# Reading an antibody interface on homogentisate 1,2-dioxygenase

Let us begin with a histidine. It sits between two glycines on a strand of our target, homogentisate 1,2-dioxygenase from Alphaproteobacteria. Because its neighbours have no side chains, a binder can approach both its ring and the backbone around it. Our binder is an antibody Fv, and we will follow it one mutation at a time. All the structures and outcomes you will meet are computed, and none is measured.

Here is the target: MLLAALLLAQTAPCTAMDANLPAPLAGWTSSAPHPGLMLGHATTLDISGYAAMSRTDFTVTEAGMYGVALDQGGWIDVAPKGRASLTSVGHGHGPECSTIRKIVRFALKPGVYTLTLSKLTKAPRVMLIRDGG

And here is the starting design: VH: QVQLVQSGAEVKKPGASVKVSCKASGYTFTLFEIHWVRQAPGQGLEWMGYIEPFFGFTKYAQNFQDRVTMTRDTSISTAYMELSRLRSDDTAVYYCARNILSNGDADFFAYWGQGTTVTVSS VL: DIVMSQSPSSLSASVGDRVTITCKSSQSLYDSEADKDALAWYQQKPGKSPKLLIYWADKLESGVPDRFSGSGSGTDFTLTISSLQPEDFATYYCQQALSGYTFGQGTKLEIK

In silico complex, binder last:
Amino acid sequence: MLLAALLLAQTAPCTAMDANLPAPLAGWTSSAPHPGLMLGHATTLDISGYAAMSRTDFTVTEAGMYGVALDQGGWIDVAPKGRASLTSVGHGHGPECSTIRKIVRFALKPGVYTLTLSKLTKAPRVMLIRDGG
Amino acid sequence: QVQLVQSGAEVKKPGASVKVSCKASGYTFTLFEIHWVRQAPGQGLEWMGYIEPFFGFTKYAQNFQDRVTMTRDTSISTAYMELSRLRSDDTAVYYCARNILSNGDADFFAYWGQGTTVTVSS
Amino acid sequence: DIVMSQSPSSLSASVGDRVTITCKSSQSLYDSEADKDALAWYQQKPGKSPKLLIYWADKLESGVPDRFSGSGSGTDFTLTISSLQPEDFATYYCQQALSGYTFGQGTKLEIK
């Protein structure tokens, strides 16, 4: 009975959401809103009421591995502007006790890209990060 | 091709600890989570937790939370699972597994290590 | 935790037979983000690690023969082998991936 209850019991609650983010994610808690995406800084994008979707362009100046962190469920697509979506190269959950729900990764070359977020339930908080390497 | 190669079999006494390694190759180690799943003799599969190797954060199944530690060394593309205060019912084959590419929250395991047998006997 | 129940626990069949294995979950596995059910099927042969057969309830993993298929939704799922081959004698597990990761207890498929 006690062991079964422990197996079914809730995890210990988080004491402070987003309090212990790794340094490359520290910009997630930035309070300074900017229109559009800026590497290493979270922003809240507008959501289309009819499509549950948000679309914004961003520019990549250095080739590398880039992550898109998102605060909710939904679909993350990245495409060179005017072209088909790229295949993502990595996916993972956000840290425990954070409002980052997921991070999806893409290999990007310099150029202009469109970020499309779909199947959203609320205005998305999103951040572009560059993986070291 | 993706490959996960685990460390060899271990025999332990109750109360000891075991640390199993999982060396990844054929992909960029930091892009995917490494999950650990065990299987007691004649039993089914039991998920233990995962490590996200780029940042090093972990999530553990509730019933292992106070005994398991998952770590990694990105310089050698290797994940580790350490289980402490071993009991005879921890006798099992321990697997590492890598998740697939998915844009949803669900993860499925297309790549598995060969398994590491841990025997706990007095 | 979402509990996964498989039936039958074991099954004897002959080469060429059509085989079905069922899996029930204690709650719906529907993932509204993916518009799919978070359910996978694995095959495991003695002494070997599991092999992914089906994911998202009905999607065939690369390299898996098309005699394997998955169906079902919500809480009720089925793995079907349309014409059993000698290499298909194994234990089969379902797995939910909606909330945590839990496996069914397995279904052992034996040669008759």
């Amino acid at each position: 009975m006690l062991l079964a209850a422990l197996l079914l019991a809730q995890t210990a609650p988080c004491t402070a959401m987003d309090a212990n983010l790794p340094a490359p994610l520290a910009g997630w808690t930035s309070s300074a809103p900017h229109p559009g995406l800026m590497l290493g800084h979270a922003t809240t994008l507008d959501i289309s009421g009819y499509a549950a979707m948000s679309r914004t362009d961003f520019t990549v100046t250095e080739a590398g591995m880039y992550g898109v962190a998102l605060d909710q469920g939904g679909w993350i697509d990245v495409a060179p502007k005017g072209r088909a979506s790229l295949t993502s190269v990595g996916h993972g959950h956000g840290p425990e006790c954070s409002t980052i729900r997921k991070i999806v990764r893409f290999a990007l070359k310099p150029g202009v890209y469109t970020l499309t977020l779909s199947k959203l339930t609320k205005a998305p908080r999103v951040m572009l990060i560059r993986d070291g390497g | 091709q993706v490959q996960l190669v685990q460390s060899g079999a271990e025999v332990k006494k109750p109360g000891a600890s075991v640390k199993v390694s999982c060396k990844a190759s054929g992909y960029t180690f930091t892009l995917f989570e490494i999950h650990w799943v065990r299987q007691a003799p004649g039993q089914g599969l039991e998920w233990m937790g995962y490590i996200e190797p780029f940042f090093g954060f972990t999530k553990y199944a509730q019933n292992f939370q106070d005994r398991v530690t998952m770590t990694r060394d990105t310089s050698i593309s290797t994940a580790y699972m350490e289980l402490s205060r071993l009991r005879s019912d921890d006798t099992a084959v321990y697997y590492c597994a890598r998740n697939i590419l998915s844009n949803g929250d669900a993860d499925f395991f297309a790549y598995w290590g060969q398994g590491t047998t841990v025997t706990v006997s007095s | 935790d979402i509990v996964m129940s498989q039936s039958p626990s074991s099954l004897s069949a002959s080469v060429g037979d059509r085989v079905t294995i069922t899996c029930k979950s204690s709650q719906s596995l529907y993932d509204s983000e993916a518009d799919k059910d978070a359910l996978a099927w694995y095959q495991q042969k003695p002494g070997k690690s599991p092999k992914l057969l089906i994911y998202w309830a009905d999607k065939l993993e690369s390299g898996v023969p098309d005699r394997f298929s998955g169906s079902g939704s919500g809480t009720d799922f089925t793995l079907t082998i349309s014409s059993l081959q000698p290499e298909d004698f194994a234990t089969y597990y379902c797995q939910q991936a909606l909330s945590g990761y839990t496996f069914g207890q397995g279904t052992k498929l034996e040669i008759k």

Binder residues carry H: for the heavy chain or L: for the light chain, and target residues have no prefix. Numbering runs sequentially along each chain, without an antibody numbering scheme.

Our histidine is H93, and at the start H:E33, H:Y50 and H:F57 gather around it. CDR-H3 follows the same strand past H91 and reaches W75. CDR-H2 covers a nonpolar patch made of P22, P24 and L25. Salt bridges tie the heavy chain to E96, R101 and R105, and L:E33 to R101 and K102.

## Trial 1: H:K59L

We start in CDR-H2, where H:K59 lies against E96 and forms a salt bridge with it. The mutation puts an uncharged leucine there.

This is predicted to weaken binding, so we keep the lysine. The leucine cannot be placed reliably, which leaves its contacts unknown. Losing the positive partner of E96 is a plausible cause.

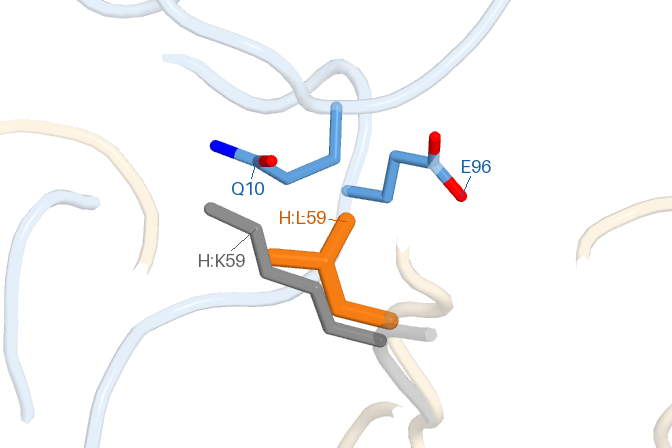
H:K59L beside target residues Q10 and E96, with the old side chain in gray, the new one in orange and the target's residues in blue. Dashes in these pictures mark polar contacts in a single prediction; the description keeps to bonds found in a majority of the models.

## Trial 2: H:F57R

In the same loop, the ring of H:F57 rests on H93, G94 and P95. What happens if we make it arginine?

The modelled interaction gets much weaker, and the starting design stays. We have no trustworthy pose for the arginine, but a long, charged side chain may be a poor match for this shallow surface of rings and backbone.

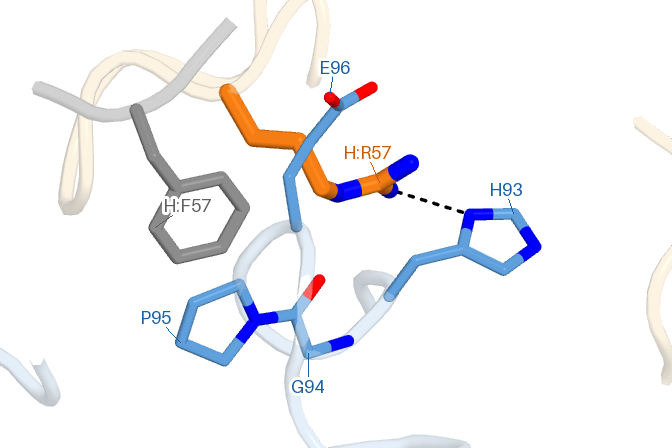
H:F57R with target residues H93, G94, P95 and E96.

## Trial 3: H:T30L

Now to CDR-H1, where H:T30 only grazes R105. Leucine replaces this small polar residue with a larger hydrocarbon.

The predicted effect is negative, and we drop the mutation. The leucine's position is uncertain and the threonine has little contact to lose, so the contacts do not explain the result.

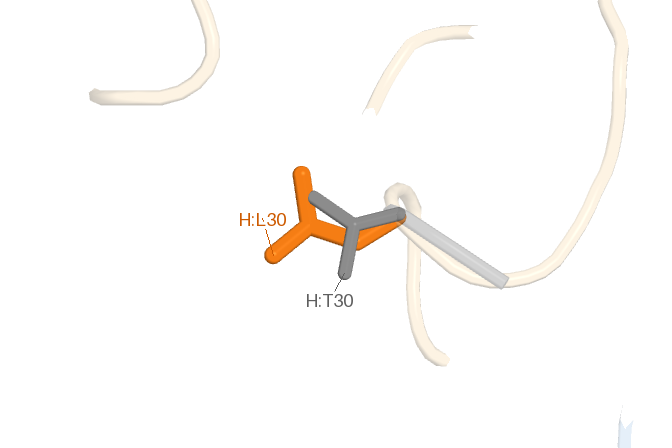
H:T30L, with no target residue near enough to appear.

## Trial 4: H:N99K

Near the base of CDR-H3, H:N99 just reaches H91. Lysine brings a longer, more flexible chain and a positive charge.

The mutation is expected to help a great deal, and this becomes the best design so far. H:K99 lies against H91 and hydrogen-bonds to it, although the backbones of H:L31 and H:S102 give up their bonds to that residue. The likely advantage is reach: lysine can carry a hydrogen-bond donor across a gap that asparagine hardly spans.

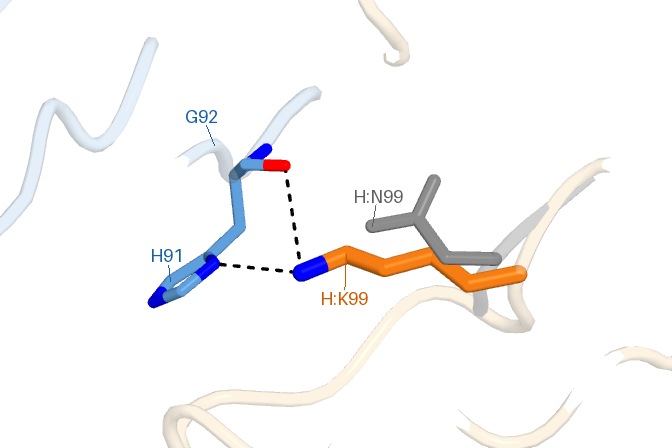
H:N99K next to target residues H91 and G92.

## Trial 5: H:T30I

With H:K99 in place, we return to H:T30 and its faint contact with R105. Isoleucine keeps threonine's branching near the backbone but has no hydroxyl.

Against the best design so far, it is expected to hurt, so threonine remains. H:I30 makes no lasting contact with the target. Both hydrophobic replacements fare poorly, which suggests that this edge position prefers something small and polar, perhaps because it faces water.

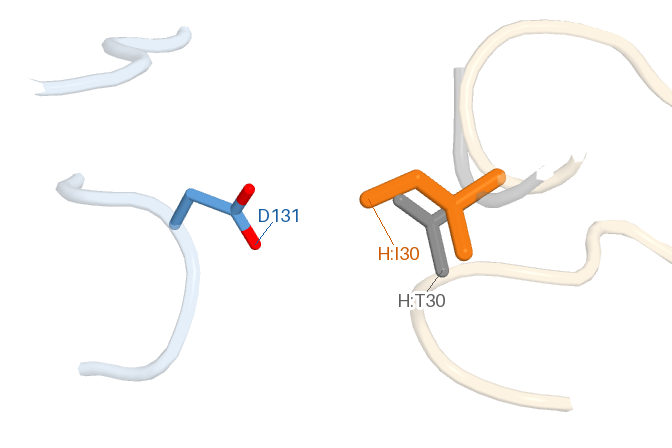
H:T30I with target residue D131.

## Trial 6: H:F55W

In the best design so far, H:F55 of CDR-H2 nestles among P22, P24, L25, I103 and I129. Tryptophan offers these nonpolar residues a larger aromatic surface.

The predicted effect is strongly negative, and we keep phenylalanine. H:W55 holds on to P24 and L25 alone, and over in CDR-H3, H:L101 loses touch with V89. The double ring is probably too bulky to settle as deeply as the single one.

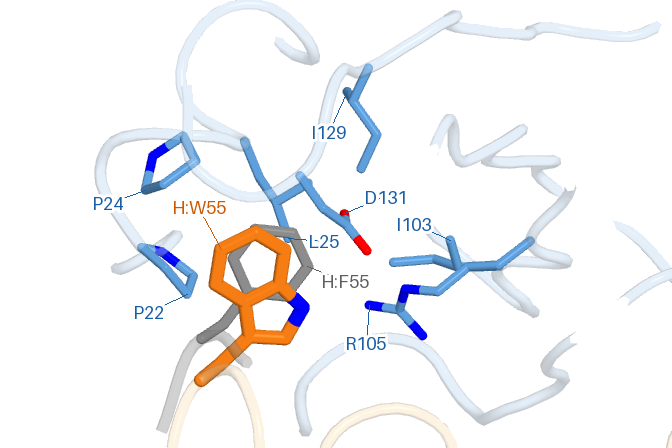
H:F55W among target residues P22, P24, L25, I103, R105, I129 and D131.

## Trial 7: H:F57Y

Back to H:F57, lying across H93, G94 and P95. Tyrosine adds a hydroxyl to the tip of its ring.

The modelled interaction gets stronger, and we carry H:F57Y forward. The ring keeps those contacts, and the residue now hydrogen-bonds to the backbone of H93, while H:F55 slips away from I103. The gain plausibly comes from satisfying an accessible backbone group while the ring stays seated.

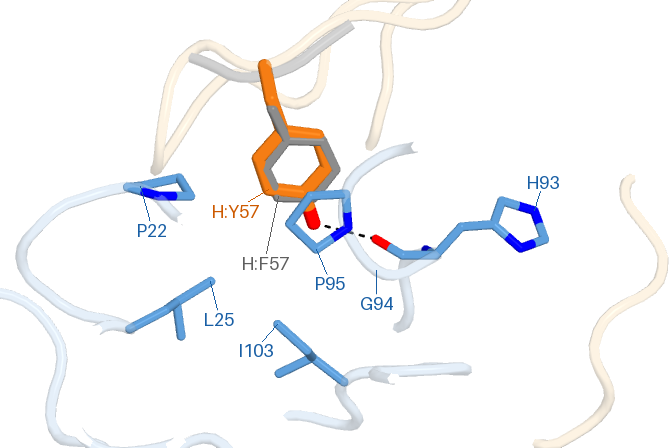
H:F57Y with target residues H93, G94 and P95, and nearby P22, L25 and I103.

## Trial 8: H:E33Q

H:E33, in CDR-H1, sits against G92 and H93 and also hydrogen-bonds to the H93 backbone. Glutamine has nearly the same shape, without the charge.

We see a negative predicted effect, so glutamate stays. H:Q33 still touches both residues, but the hydrogen bond is gone. A carboxylate is generally a better acceptor than an amide, which may be why matching the shape is not enough.

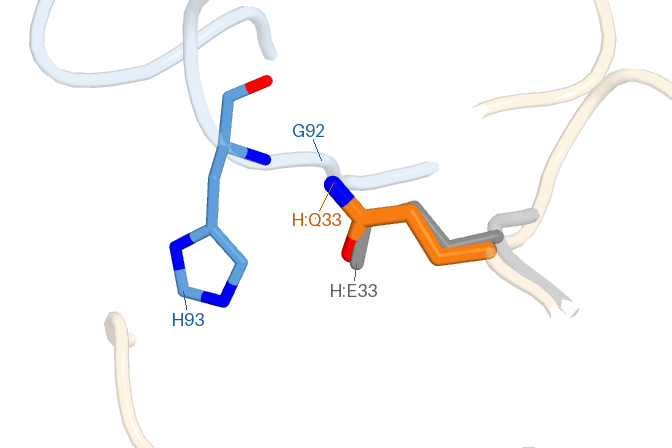
H:E33Q beside target residues G92 and H93.

## Trial 9: H:S102V

In CDR-H3, H:S102 now only brushes H91. Valine makes this position branched and nonpolar.

Predicted binding is about the same, and we stay with serine. The backbone of H:V102 hydrogen-bonds to H91, H:K99 gains a bond to the H91 backbone, and H:L101 comes into contact with that histidine too. Notice that a longer list of contacts need not mean a better design.

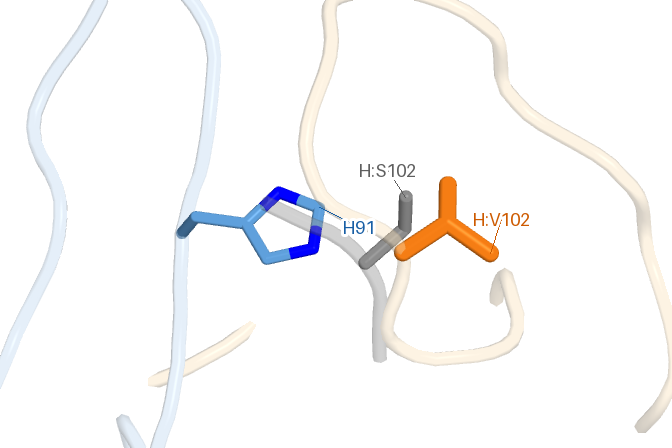
H:S102V next to target residue H91.

## Trial 10: H:Y57L

Recall that H:Y57 covers H93, G94 and P95 and bonds to the H93 backbone. Leucine is hydrophobic, with neither ring nor hydroxyl.

This mutation is predicted to weaken binding greatly, and tyrosine keeps its place. H:L57 touches P22 and P95 but leaves H93 and G94, and the salt bridge from H:E52 to R105 disappears. Leucine's particular shape may fit poorly here and disturb its neighbours, though we cannot say which loss matters.

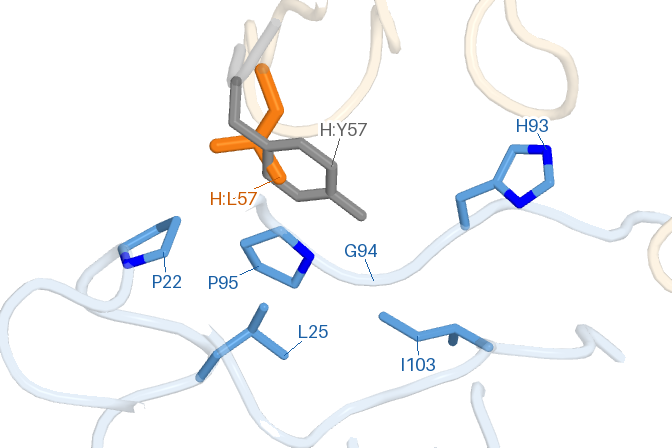
H:Y57L with target residues P22, L25, H93, G94, P95 and I103.

## Trial 11: H:N103Q

Further along CDR-H3, H:N103 leans on W75 and hydrogen-bonds to the backbone of I76, while its own backbone bonds to H91 and K102. Glutamine extends the same amide by one carbon.

The mutation is predicted to strengthen binding and joins the best design so far. H:Q103 keeps all those interactions and adds packing against I76, H91 and V104. H:L31 and H:S102 regain their backbone bonds to H91, as H:G104 loses its own. The extra length seems to fill space while letting the amide keep its partner.

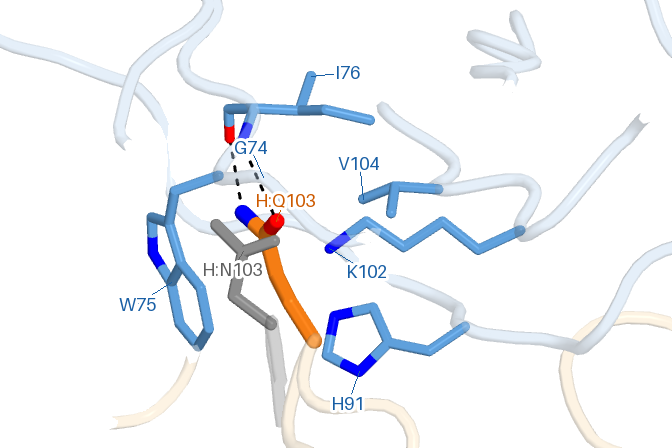
H:N103Q among target residues G74, W75, I76, H91, K102 and V104.

## Trial 12: H:Q103W

So H:Q103 now fits among W75, I76, H91 and V104, with hydrogen bonds to I76, H91 and K102. Suppose we go larger still, to tryptophan.

That is expected to hurt, and glutamine stays. H:W103 contacts only W75, its hydrogen bonds are gone, and H:L31 and H:S102 again lose their backbone bonds to H91. A broad, rigid ring probably cannot enter the space that a slender amide occupies.

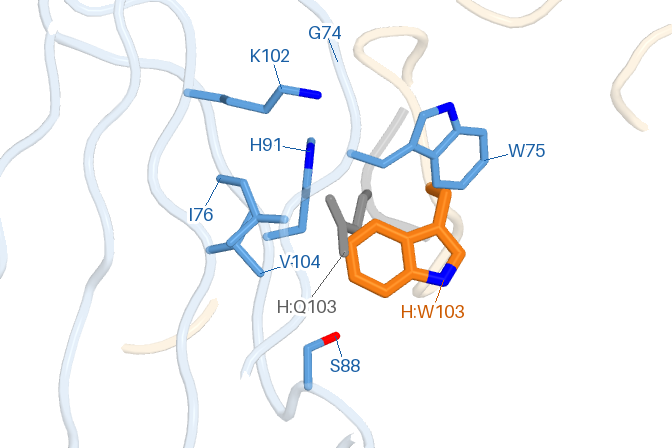
H:Q103W among target residues G74, W75, I76, S88, H91, K102 and V104.

## Trial 13: H:G104A

Next door, H:G104 has only a glancing contact with W75. Alanine adds a methyl group and restricts the backbone.

Here the predicted effect is positive, and we keep the mutation. H:A104 rests against W75, H:F32 gains contact with V89, and H:F54 with R105. In exchange, H:F55 leaves I129, H:S102 loses its bond to H91, and H:Q103 no longer packs against H91. The methyl may help by covering the tryptophan ring, by steadying the loop, or both.

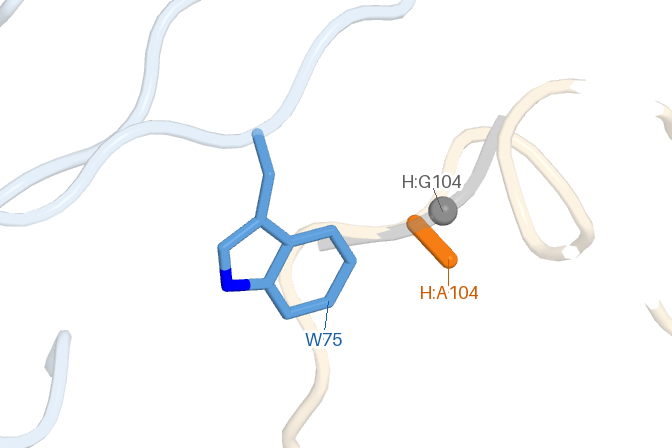
H:G104A beside target residue W75.

## Trial 14: H:Y57T

In the best design so far, H:Y57 touches P22 as well as H93, G94 and P95, and retains its bond to the H93 backbone. Threonine is much shorter, with a hydroxyl of its own.

The modelled interaction is essentially unchanged, and we retain tyrosine. H:T57 touches only P22 and P95, while H:D105 comes to lie against H93. Leucine touches the same pair and fares far worse, so those contacts cannot explain the difference. H:D105 may compensate, but remember too that CDR-H3 differs between these trials.

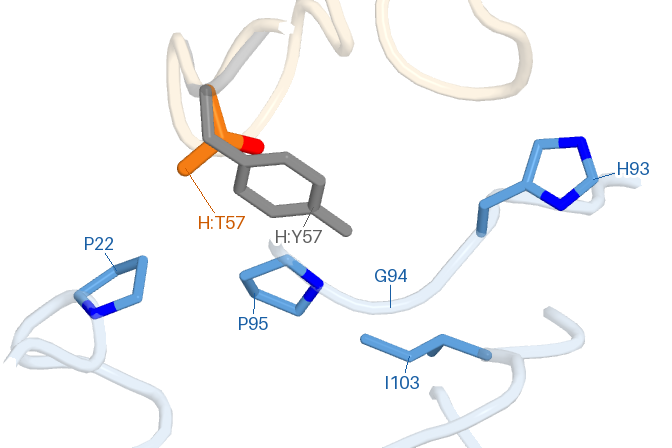
H:Y57T with target residues P22, H93, G94, P95 and I103.

## Trial 15: H:T58N

Its neighbour in CDR-H2, H:T58, is only just within reach of E96. Asparagine exchanges one small polar side chain for another.

The predicted effect is neutral, so threonine stays. H:N58 is similarly remote from E96. H:Y57 loses P22, and H:E52 loses its salt bridge to R105, which suggests that neither contact is decisive in this setting.

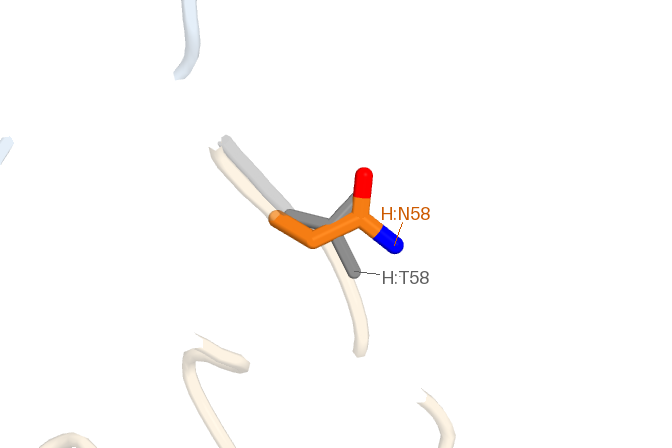
H:T58N, with no target residue close enough to be shown.

## Trial 16: L:A34Q

We cross to the light chain, where L:A34 in CDR-L1 skims K119. Glutamine gives it a longer, polar side chain.

This is expected neither to help nor to hurt, and we keep alanine. L:Q34 reaches W75, while L:E33 loses a backbone hydrogen bond to K119. The gain and the loss may simply cancel.

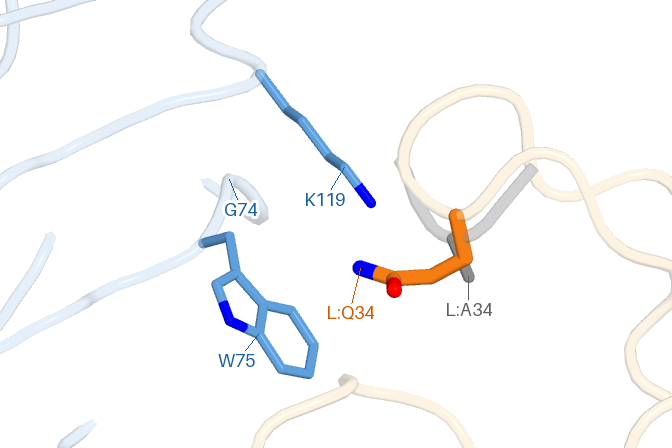
L:A34Q with target residues G74, W75 and K119.

## H:F57Y+H:N99K+H:N103Q+H:G104A

Our best design overall carries these four heavy-chain mutations and is predicted to bind much more strongly than the start. H:N99K makes the largest single step, and the modelled interface is a confident one.

Here is its sequence: VH: QVQLVQSGAEVKKPGASVKVSCKASGYTFTLFEIHWVRQAPGQGLEWMGYIEPFFGYTKYAQNFQDRVTMTRDTSISTAYMELSRLRSDDTAVYYCARKILSQADADFFAYWGQGTTVTVSS VL: DIVMSQSPSSLSASVGDRVTITCKSSQSLYDSEADKDALAWYQQKPGKSPKLLIYWADKLESGVPDRFSGSGSGTDFTLTISSLQPEDFATYYCQQALSGYTFGQGTKLEIK

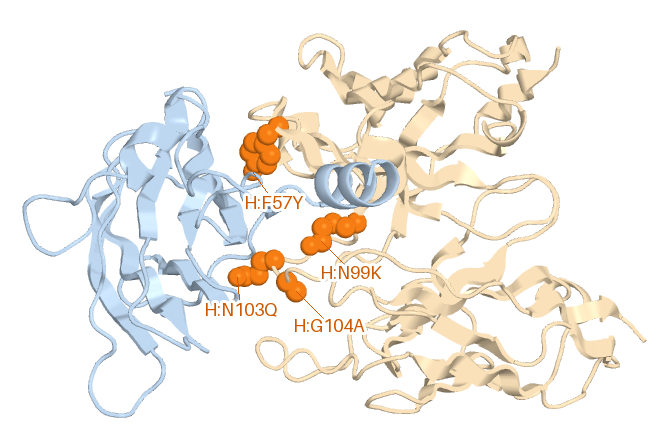
The whole final complex, with the target in pale blue, the binder in pale orange and the side chains of H:F57Y+H:N99K+H:N103Q+H:G104A as orange spheres.

So what does this target want from a binder? Along the strand holding H91 and H93, the predictions favor well-placed hydrogen bonds: a long donor at H:K99, a carboxylate at H:E33, and a ring with a hydroxyl at H:Y57. That ring is not indispensable, since threonine does about as well in the final background.

Around W75, they favor a slender amide at H:Q103 and a methyl at H:A104. On the P22, P24 and L25 patch, they prefer the single ring of H:F55. At the rim, they favor keeping H:K59 near E96 and a small polar residue at H:T30. H:D105 and L:E33 pair with R101, although no trial tests them.

The predictions argue against tryptophan at H:55 or H:103, arginine or leucine at H:57, larger hydrophobic residues at H:30, and removing the charge at H:33 or H:59. On this surface, they favor modest extensions that reach a nearby partner while preserving the contacts a residue already makes.